The binder covers a surface of a bacterial DUF3830 family protein that is made mostly of loops, together with parts of strands and the end of a helix. Aromatic rings mingle here with arginines and accessible backbone groups.

Target sequence: MDGLKFTFQKGGVLYARFNKLSAKTKKSILDILPCETVISHTRWCGREIYANIETKNRPPKENQTTTVSKFDMTYWRDWDLDSEDIAAQSGAISLFYGSELLRFHNGLLHVNVIGRVDIEQEQQLEEIGLRIWQEGFEKVTVEYHNF

The starting design is a helical minibinder of 76 residues: RDYYEVMRDFFDVLDERLPRFSKRFRNRIFNILNHLSPEDILDFLEEMAESSDPEIAEVFREMRRDYKEYRREYRR

Predicted structure:
């Protein structure tokens, strides 16, 4: 069983396990790991922190939802861009510390659900989420992890 | 009125009041807001309220006013 390890600059480590429903997205993410990136808090969707990533290809729509649950790990990119737009390789891995309806001002947002944070880490996930909300972005290292 | 309702209203304001601005411009504003702490968001709105573009300045003065009102209520 495998997943991702998130090591936060200001302290803490979160582990998330991949599901079996987003294999192409998983591969695209694994192809760019390990990486160091910025993790930020959304200001419009509630209890979501997200790490910016640049994949080498464009993950397809897989296991999508507009309603996420607490602990979900998800992937987002602009699903409407053609392959020729360089921004189409930009995306984000999100960790949710609450259940949310994903929305933007012009409609609902779709994400690929790719895994879940270990439920045993609930308190740490919430503390890290609230810290990033209150203090702004920080650096995070994202690594492949075999459990 | 909660924080996320205020922030979603900012997105509506940008789309409705400044339709001449591109989706890329609006997305850049959204990304900046996501990077910032609540306190730094106020600083950003204050800077944009001083924009040399009077349409931008007017919109961001309105957003700044709404954000300050929210911040005052939140601290109670």
């Amino acid at each position: 069983m495998d997943g991702l390890k998130f090591t936060f600059q200001k302290g803490g480590v979160l582990y998330a396990r991949f599901n079996k429903l987003s294999a192409k997205t998983k591969k695209s993410i694994l192809d760019i790991l390990p990486c160091e990136t910025v993790i930020s808090h959304t200001r419009w969707c509630g209890r979501e922190i997200y790490a910016n990533i640049e994949t080498k290809n464009r993950p397809p729509k897989e296991n999508q939802t507009t309603t996420v649950s607490k602990f979900d790990m998800t992937y987002w990119r602009d699903w409407d861009l053609d392959s020729e737009d360089i921004a189409a390789q930009s995306g984000a891995i999100s960790l949710f510390y609450g259940s949310e309806l994903l929305r933007f001002h012009n409609g609902l947002l779709h994400v690929n659900v790719i895994g879940r944070v270990d439920i045993e880490q609930e308190q740490q996930l919430e503390e890290i989420g609230l810290r990033i909300w209150q203090e702004g972005f920080e650096k995070v290292t994202v690594e492949y992890h075999n459990f | 009125r909660d924080y996320y309702e205020v922030m979603r209203d900012f997105f509506d304001v940008l789309d409705e009041r400044l339709p001449r601005f591109s989706k890329r411009f609006r997305n850049r504003i959204f990304n900046i807001l996501n990077h910032l702490s609540p306190e730094d968001i106020l600083d950003f709105l204050e800077e944009m309220a001083e924009s040399s573009d009077p349409e931008i300045a007017e919109v961001f003065r309105e957003m700044r006013r709404d954000y300050k009102e929210y911040r005052r209520e939140y601290r109670r």

Its first two helices meet the target loops carrying Arg43, Trp44 and His105, while the following binder loop lies against target Trp133 to Glu135. All structures and binding changes here come from a computational model, not from measurement. Each design is made from, and compared with, the best so far, called the reference.

## Design 1

Consider H35Y, S37L and P38V, which together are predicted to worsen binding greatly. In the reference, binder His35 hydrogen-bonds to target Ser40 and rests on Phe137, while binder Ser37 and Pro38 cover target Trp133 to Glu135. The variant cannot be placed reliably, so its contacts are unknown.

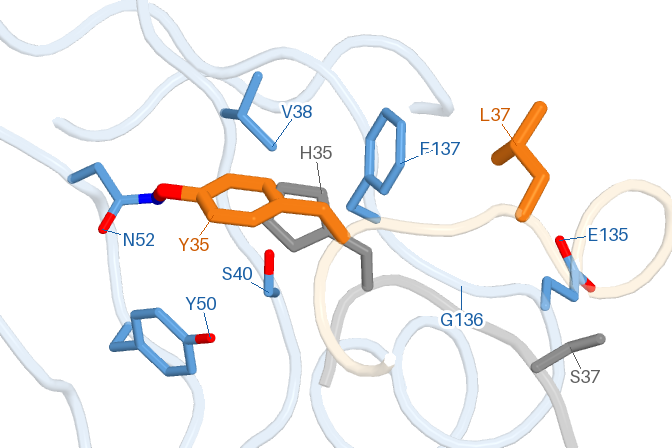
H35Y and S37L near target Ser40, Glu135 and Phe137, with old side chains gray, new ones orange and target residues blue. Only one of the repeated predictions is pictured each time, with dashes for its possible hydrogen bonds; the text goes by what most predictions agree on, which may be fewer bonds.

## Design 2

The F11L, R26E, L33Y variant is assessed next, and its predicted binding is far weaker than the reference's. Binder Phe11 lies against target Trp44 and His105, whereas the other edited positions only graze the target. Losing that ring may matter, but no dependable pose emerges to show it.

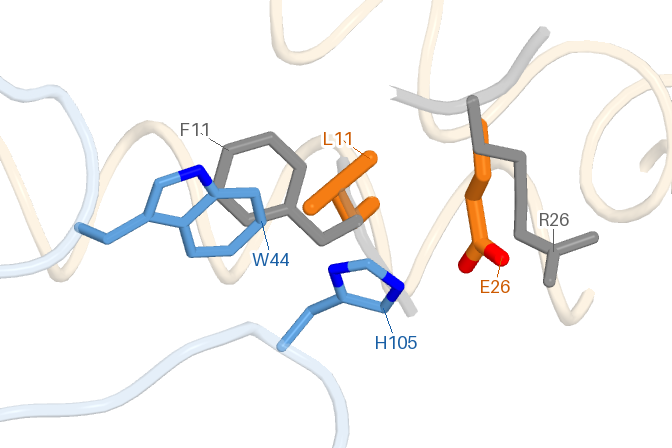
F11L and R26E beside target Trp44 and His105.

## Design 3

Modelled binding by the F30P, L33H, L36F variant trails the reference's by far. Binder Phe30 originally meets target Trp44 and His105. Proline removes its ring and lacks the backbone hydrogen-bond donor a helix needs, a plausible cost, although the new arrangement is uncertain.

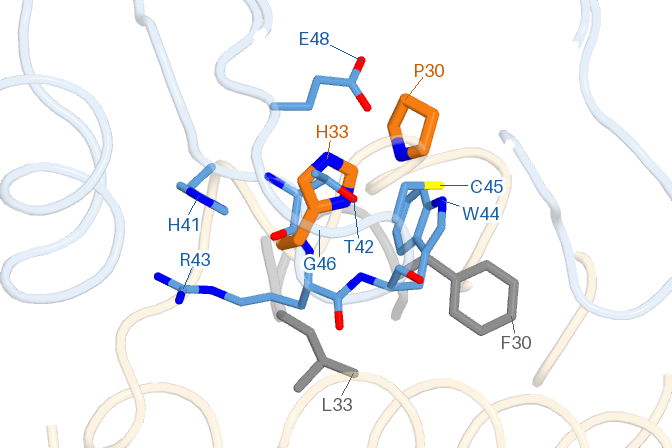
L33H and F30P, laid onto the earlier pose, near target Arg43 and Trp44.

## Design 4

Consider D12E, N34R and P38D, which are expected to weaken binding sharply. Binder Asn34 hydrogen-bonds to target Tyr50 and the Arg43 backbone, and binder Pro38 rests on target Trp133. A long arginine or a charged aspartate may fit these sites poorly, though the variant's placement is unresolved.

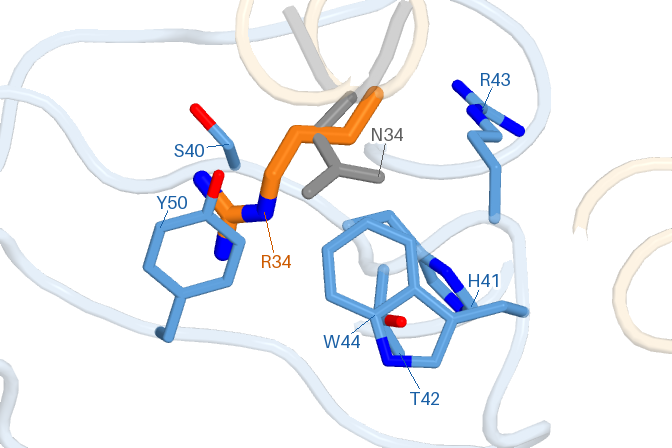
N34R, laid onto the earlier pose, among target Arg43, Trp44 and Tyr50.

## Design 5

For the Y4T, F30L, L36A variant, computed binding is much weaker than the reference's. Binder Tyr4 lies along the target's Arg43 loop, hydrogen-bonding to the Gly46 backbone and Trp133. Threonine is probably too short to do likewise, but every edit here shrinks a side chain and no trustworthy pose results.

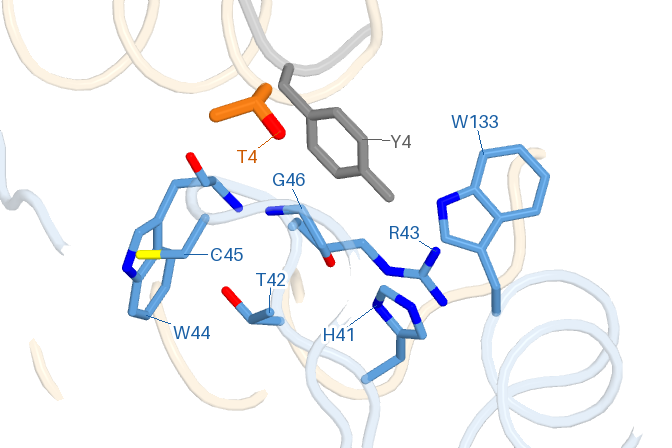
Y4T, laid onto the earlier pose, near target Gly46 and Trp133.

## Design 6

Predicted binding by the D15G, K23Y, R26Y variant falls far behind the reference's. The original residues merely brush target His105 or Asp78, and the variant has no reliable pose, so contacts explain little. Glycine might destabilize the binder's first helix.

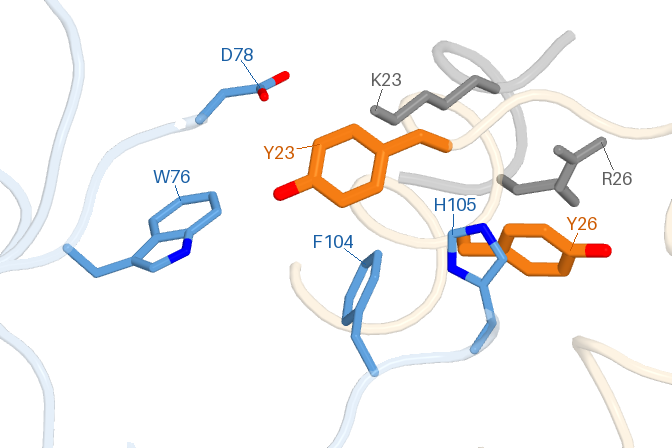
K23Y and R26Y near target Asp78, Phe104 and His105.

## Design 7

Consider Y4T, L33Y and N34I, which bring a large predicted loss of binding. The hydrogen bonds from binder Tyr4 to target Trp133 and from binder Asn34 to target Tyr50 are likely casualties, though the new contacts cannot be established. The starting design remains the reference.

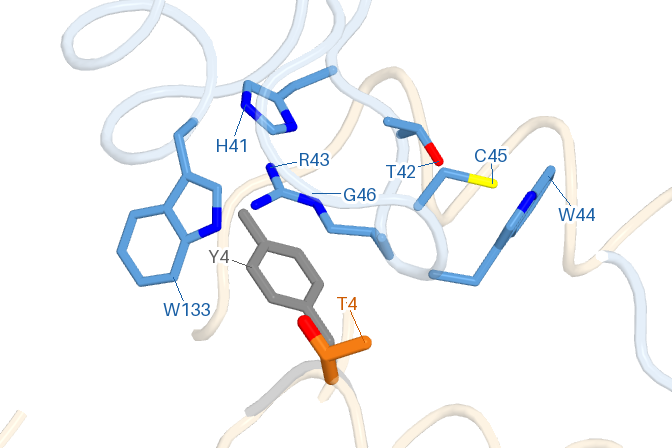
Y4T, laid onto the earlier pose, beside target Arg43, Trp44 and Trp133.

## Design 8

Here the variant is K23R, N27Y, P38L, and its predicted binding is far stronger than the reference's. Binder Tyr27 reaches target Phe104, where asparagine had no lasting contact. Binder Leu38 keeps proline's packing against target Trp133 and Gln134 and adds a backbone hydrogen bond with Gln134, presumably through the amide hydrogen that proline lacks. Binder Arg23 makes no steady contact, so the other edits are likelier contributors, though neither is isolated. All three carry forward into the new reference.

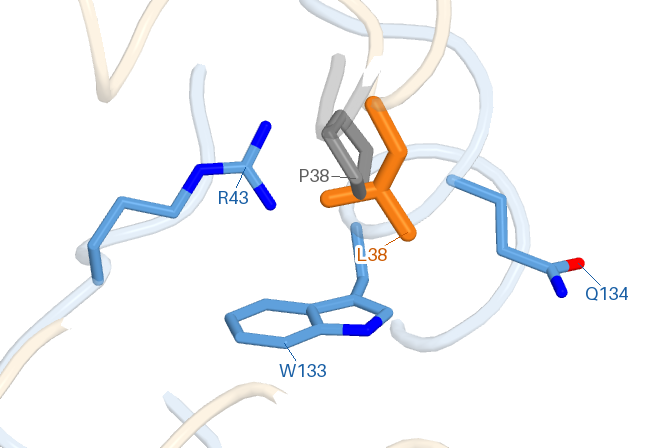
P38L beside target Arg43, Trp133 and Gln134.

## Design 9

Computed binding by the M7F, P19E, R28F variant surpasses the reference's. The edited sites do not explain why: binder Phe7 only grazes target Trp133, which methionine packed against, and positions 19 and 28 have no steady target contact. A shift in seating may help, since binder Asp2, Tyr3 and Tyr4 gain contacts with target Leu130, Trp133 and His41, respectively, while binder Phe11 leaves target Trp44. This design becomes the reference.

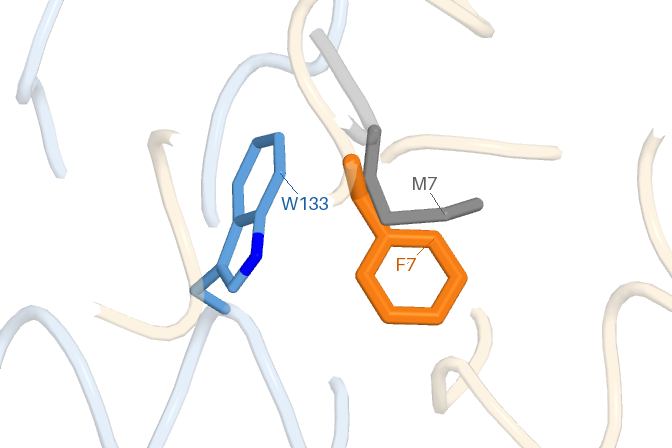
M7F beside target Trp133.

## Design 10

Consider Y3P, I32G and V59A, which are predicted to worsen binding greatly. Binder Pro3 rests on target Trp133 but loses tyrosine's hydrogen bonds to Trp133 and Gln134. The other edits trim side chains outside the interface and may loosen the binder's fold.

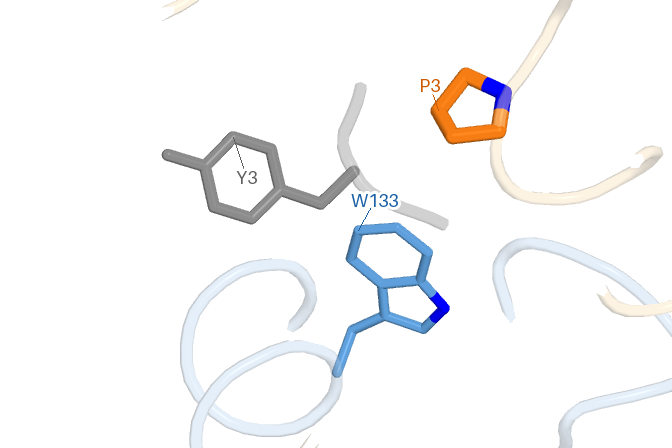
Y3P near target Trp133, with the old binder laid onto the new pose.

## Design 11

With F30L, L33F and S37T, modelled binding is far weaker than the reference's. Before editing, binder Phe30 covers target Arg43 and Trp44, and the backbone of binder Leu33 bonds to that arginine. No reliable pose remains, as in earlier designs with a ring at position 33, which suggests crowding there.

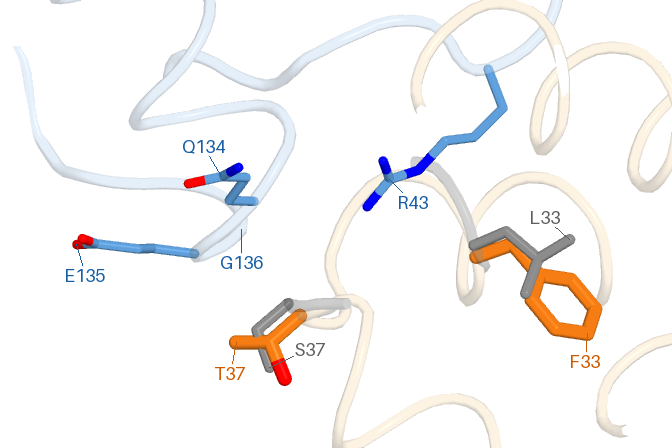
S37T and L33F near target Arg43 and Glu135.

## Design 12

Predicted binding by the R8N, R26K, L36V variant lags far behind the reference's. Binder Arg8 hydrogen-bonds to the target backbone at Arg43 and Trp44, while the shorter asparagine scarcely reaches Arg43. Binder Lys26 also gives up arginine's contact with target His105. Either loss could matter, whereas binder Val36 preserves the backbone bond to target Arg43.

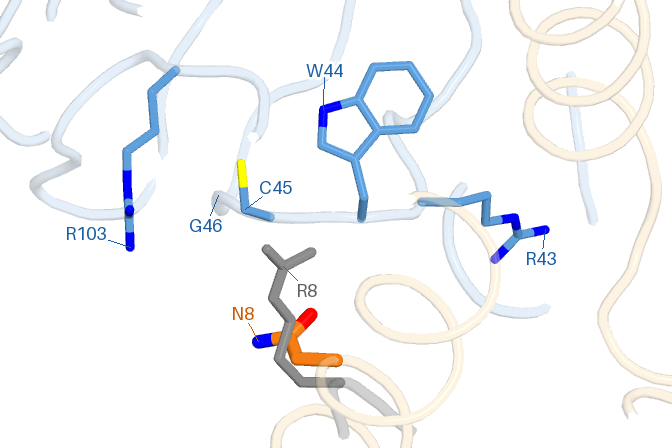
R8N near target Arg43, Trp44 and Arg103.

## Design 13

Consider R8W, F30Y and S37A, which are expected to weaken binding sharply. Binder Trp8 spreads over target Arg43 to Gly46 without arginine's hydrogen bonds, and binder Tyr30 gains a hydrogen bond to target His105. Binder Asp2 meanwhile loses its salt bridge to target Arg47. The added contacts apparently cannot repay these losses.

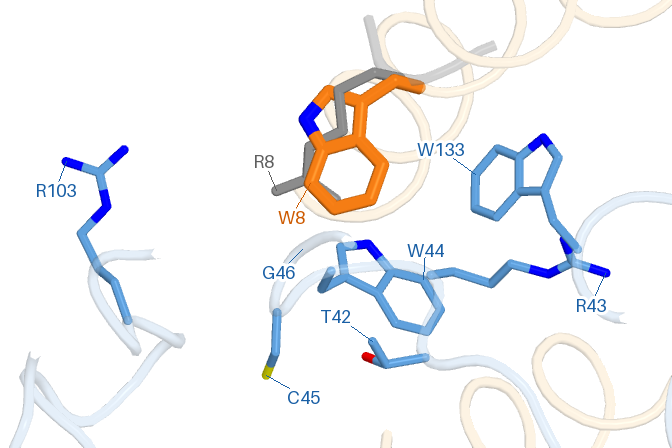
R8W beside target Arg43, Trp44, Cys45 and Gly46.

## Design 14

The R8V, F11L, L33A variant comes next, and its computed binding is weaker than the reference's. Binder Val8 touches target Trp44, but its side chain cannot form arginine's hydrogen bonds, a possible cause. Binder Leu11 trades target Trp133 for Trp44, and binder Ala33 retains the backbone bond to target Arg43.

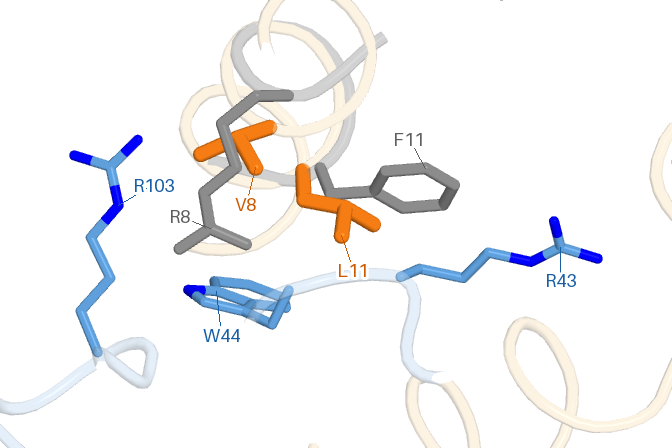
R8V and F11L near target Arg43 and Trp44, with the old binder laid onto the new pose.

## Design 15

Modelled binding by the N31I, L33Y, L38S variant trails the reference's by far. Serine offers little of the nonpolar surface that binder Leu38 sets against target Trp133, and position 33 again receives a ring. Both may hurt, but the pose is too uncertain to tell.

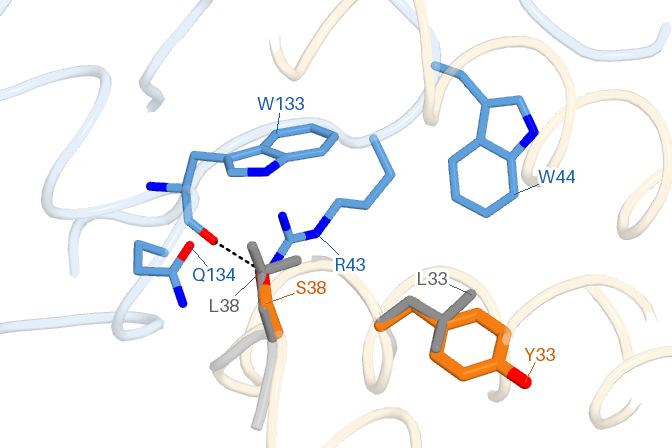
L38S and L33Y near target Arg43, Trp133 and Gln134.

## Design 16

Consider R26M, L33I and S37I, which bring a large predicted drop in binding. Binder Met26 loses contact with target His105, and binder Ile33 leans on target Arg43 without leucine's backbone hydrogen bond. Binder Ile37 still meets target Glu135, so the other edits offer the readier explanation.

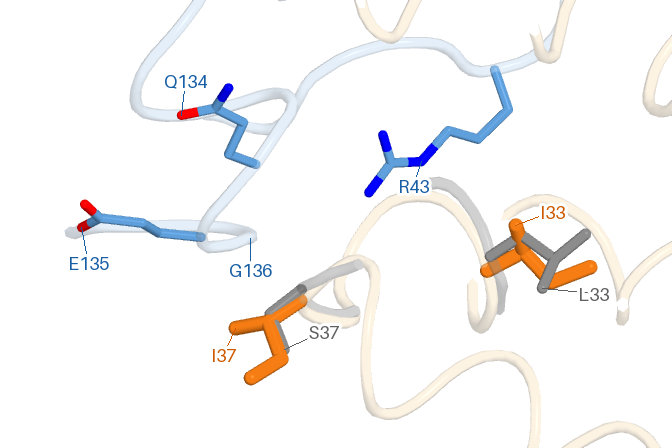
S37I and L33I near target Arg43 and Glu135.

## Design 17

For the Y3F, R8K, L36W variant, predicted binding is weaker than the reference's. Lacking a hydroxyl, binder Phe3 loses the hydrogen bond to target Gln134. Binder Lys8 rests on target Trp44 without bonding to the backbone, hinting that positive charge alone cannot replace arginine. Binder Trp36 keeps the backbone bond to target Arg43.

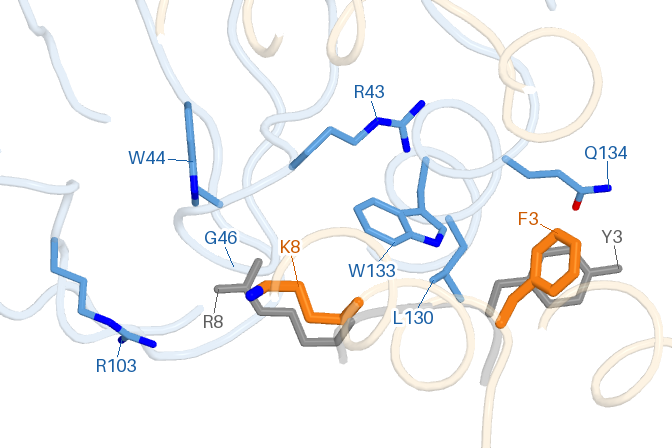
R8K and Y3F near target Trp44, Trp133 and Gln134.

## Design 18

Computed binding by the Y3L, N34D, L38E variant falls far short of the reference's. Binder Leu3 loses tyrosine's hydrogen bonds to target Trp133 and Gln134. Binder Asp34 and Glu38 keep the old contacts, the latter even adding a hydrogen bond to target Trp133, but shielding their charges from water may be costly.

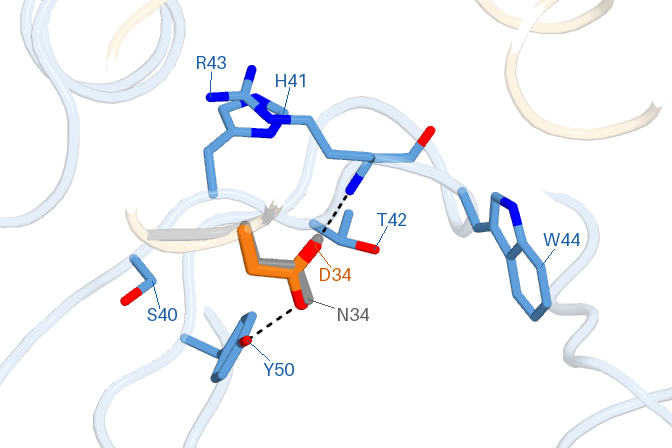
N34D among target His41, Thr42, Arg43 and Tyr50.

## Design 19

Consider Y27F, H35V and S37K, which are predicted to worsen binding greatly. The new residues still meet target Phe104, Phe137 and Glu135, respectively, so contacts do not explain the loss. Valine's modest tendency to form helices might contribute.

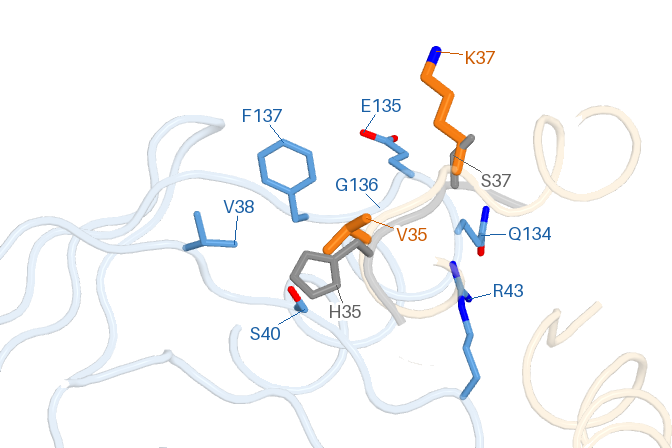
H35V and S37K near target Glu135 and Phe137.

## What the target wants

The best design overall is design 9, predicted to bind far better than the start. It carries K23R, N27Y and P38L together with M7F, P19E and R28F.

Final sequence: RDYYEVFRDFFDVLDERLERFSRRFRYFIFNILNHLSLEDILDFLEEMAESSDPEIAEVFREMRRDYKEYRREYRR

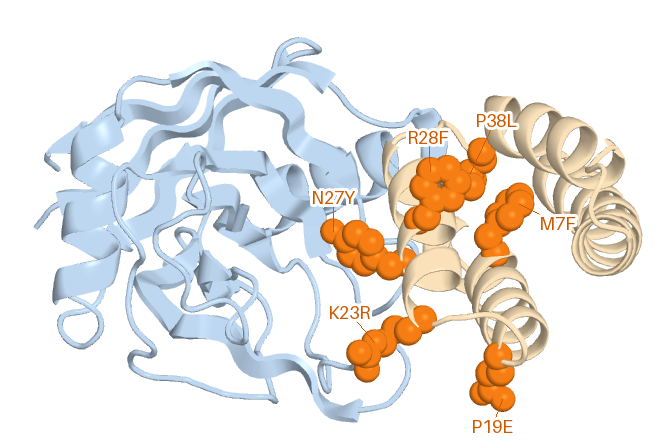
The final complex, with the target pale blue, the binder pale orange and side chains that differ from the start as orange spheres.

Because edits always come in groups, preferences at single positions are inferences. The predictions favor hydrogen bonding around target Arg43: binder Arg8 and the small, neutral Asn34 engage its backbone, while the backbones of binder Leu33 and Leu36 also bond to it. Around this center they favor aromatic binder residues at positions 3, 4, 11, 27 and 30, and a nonpolar leucine at 38 with its backbone free to bond to target Gln134. At the edges, binder Asp2 and Glu5 pair with target Arg47, binder Asp12 pairs with target Arg103, and binder Arg26 rests on target His105.

The predictions disfavor designs that replace binder Tyr3, Arg8 or Asn34, shrink the rings at 4, 11 or 30, put a ring at 33, make 38 polar or charged, or introduce glycine or proline into the helices.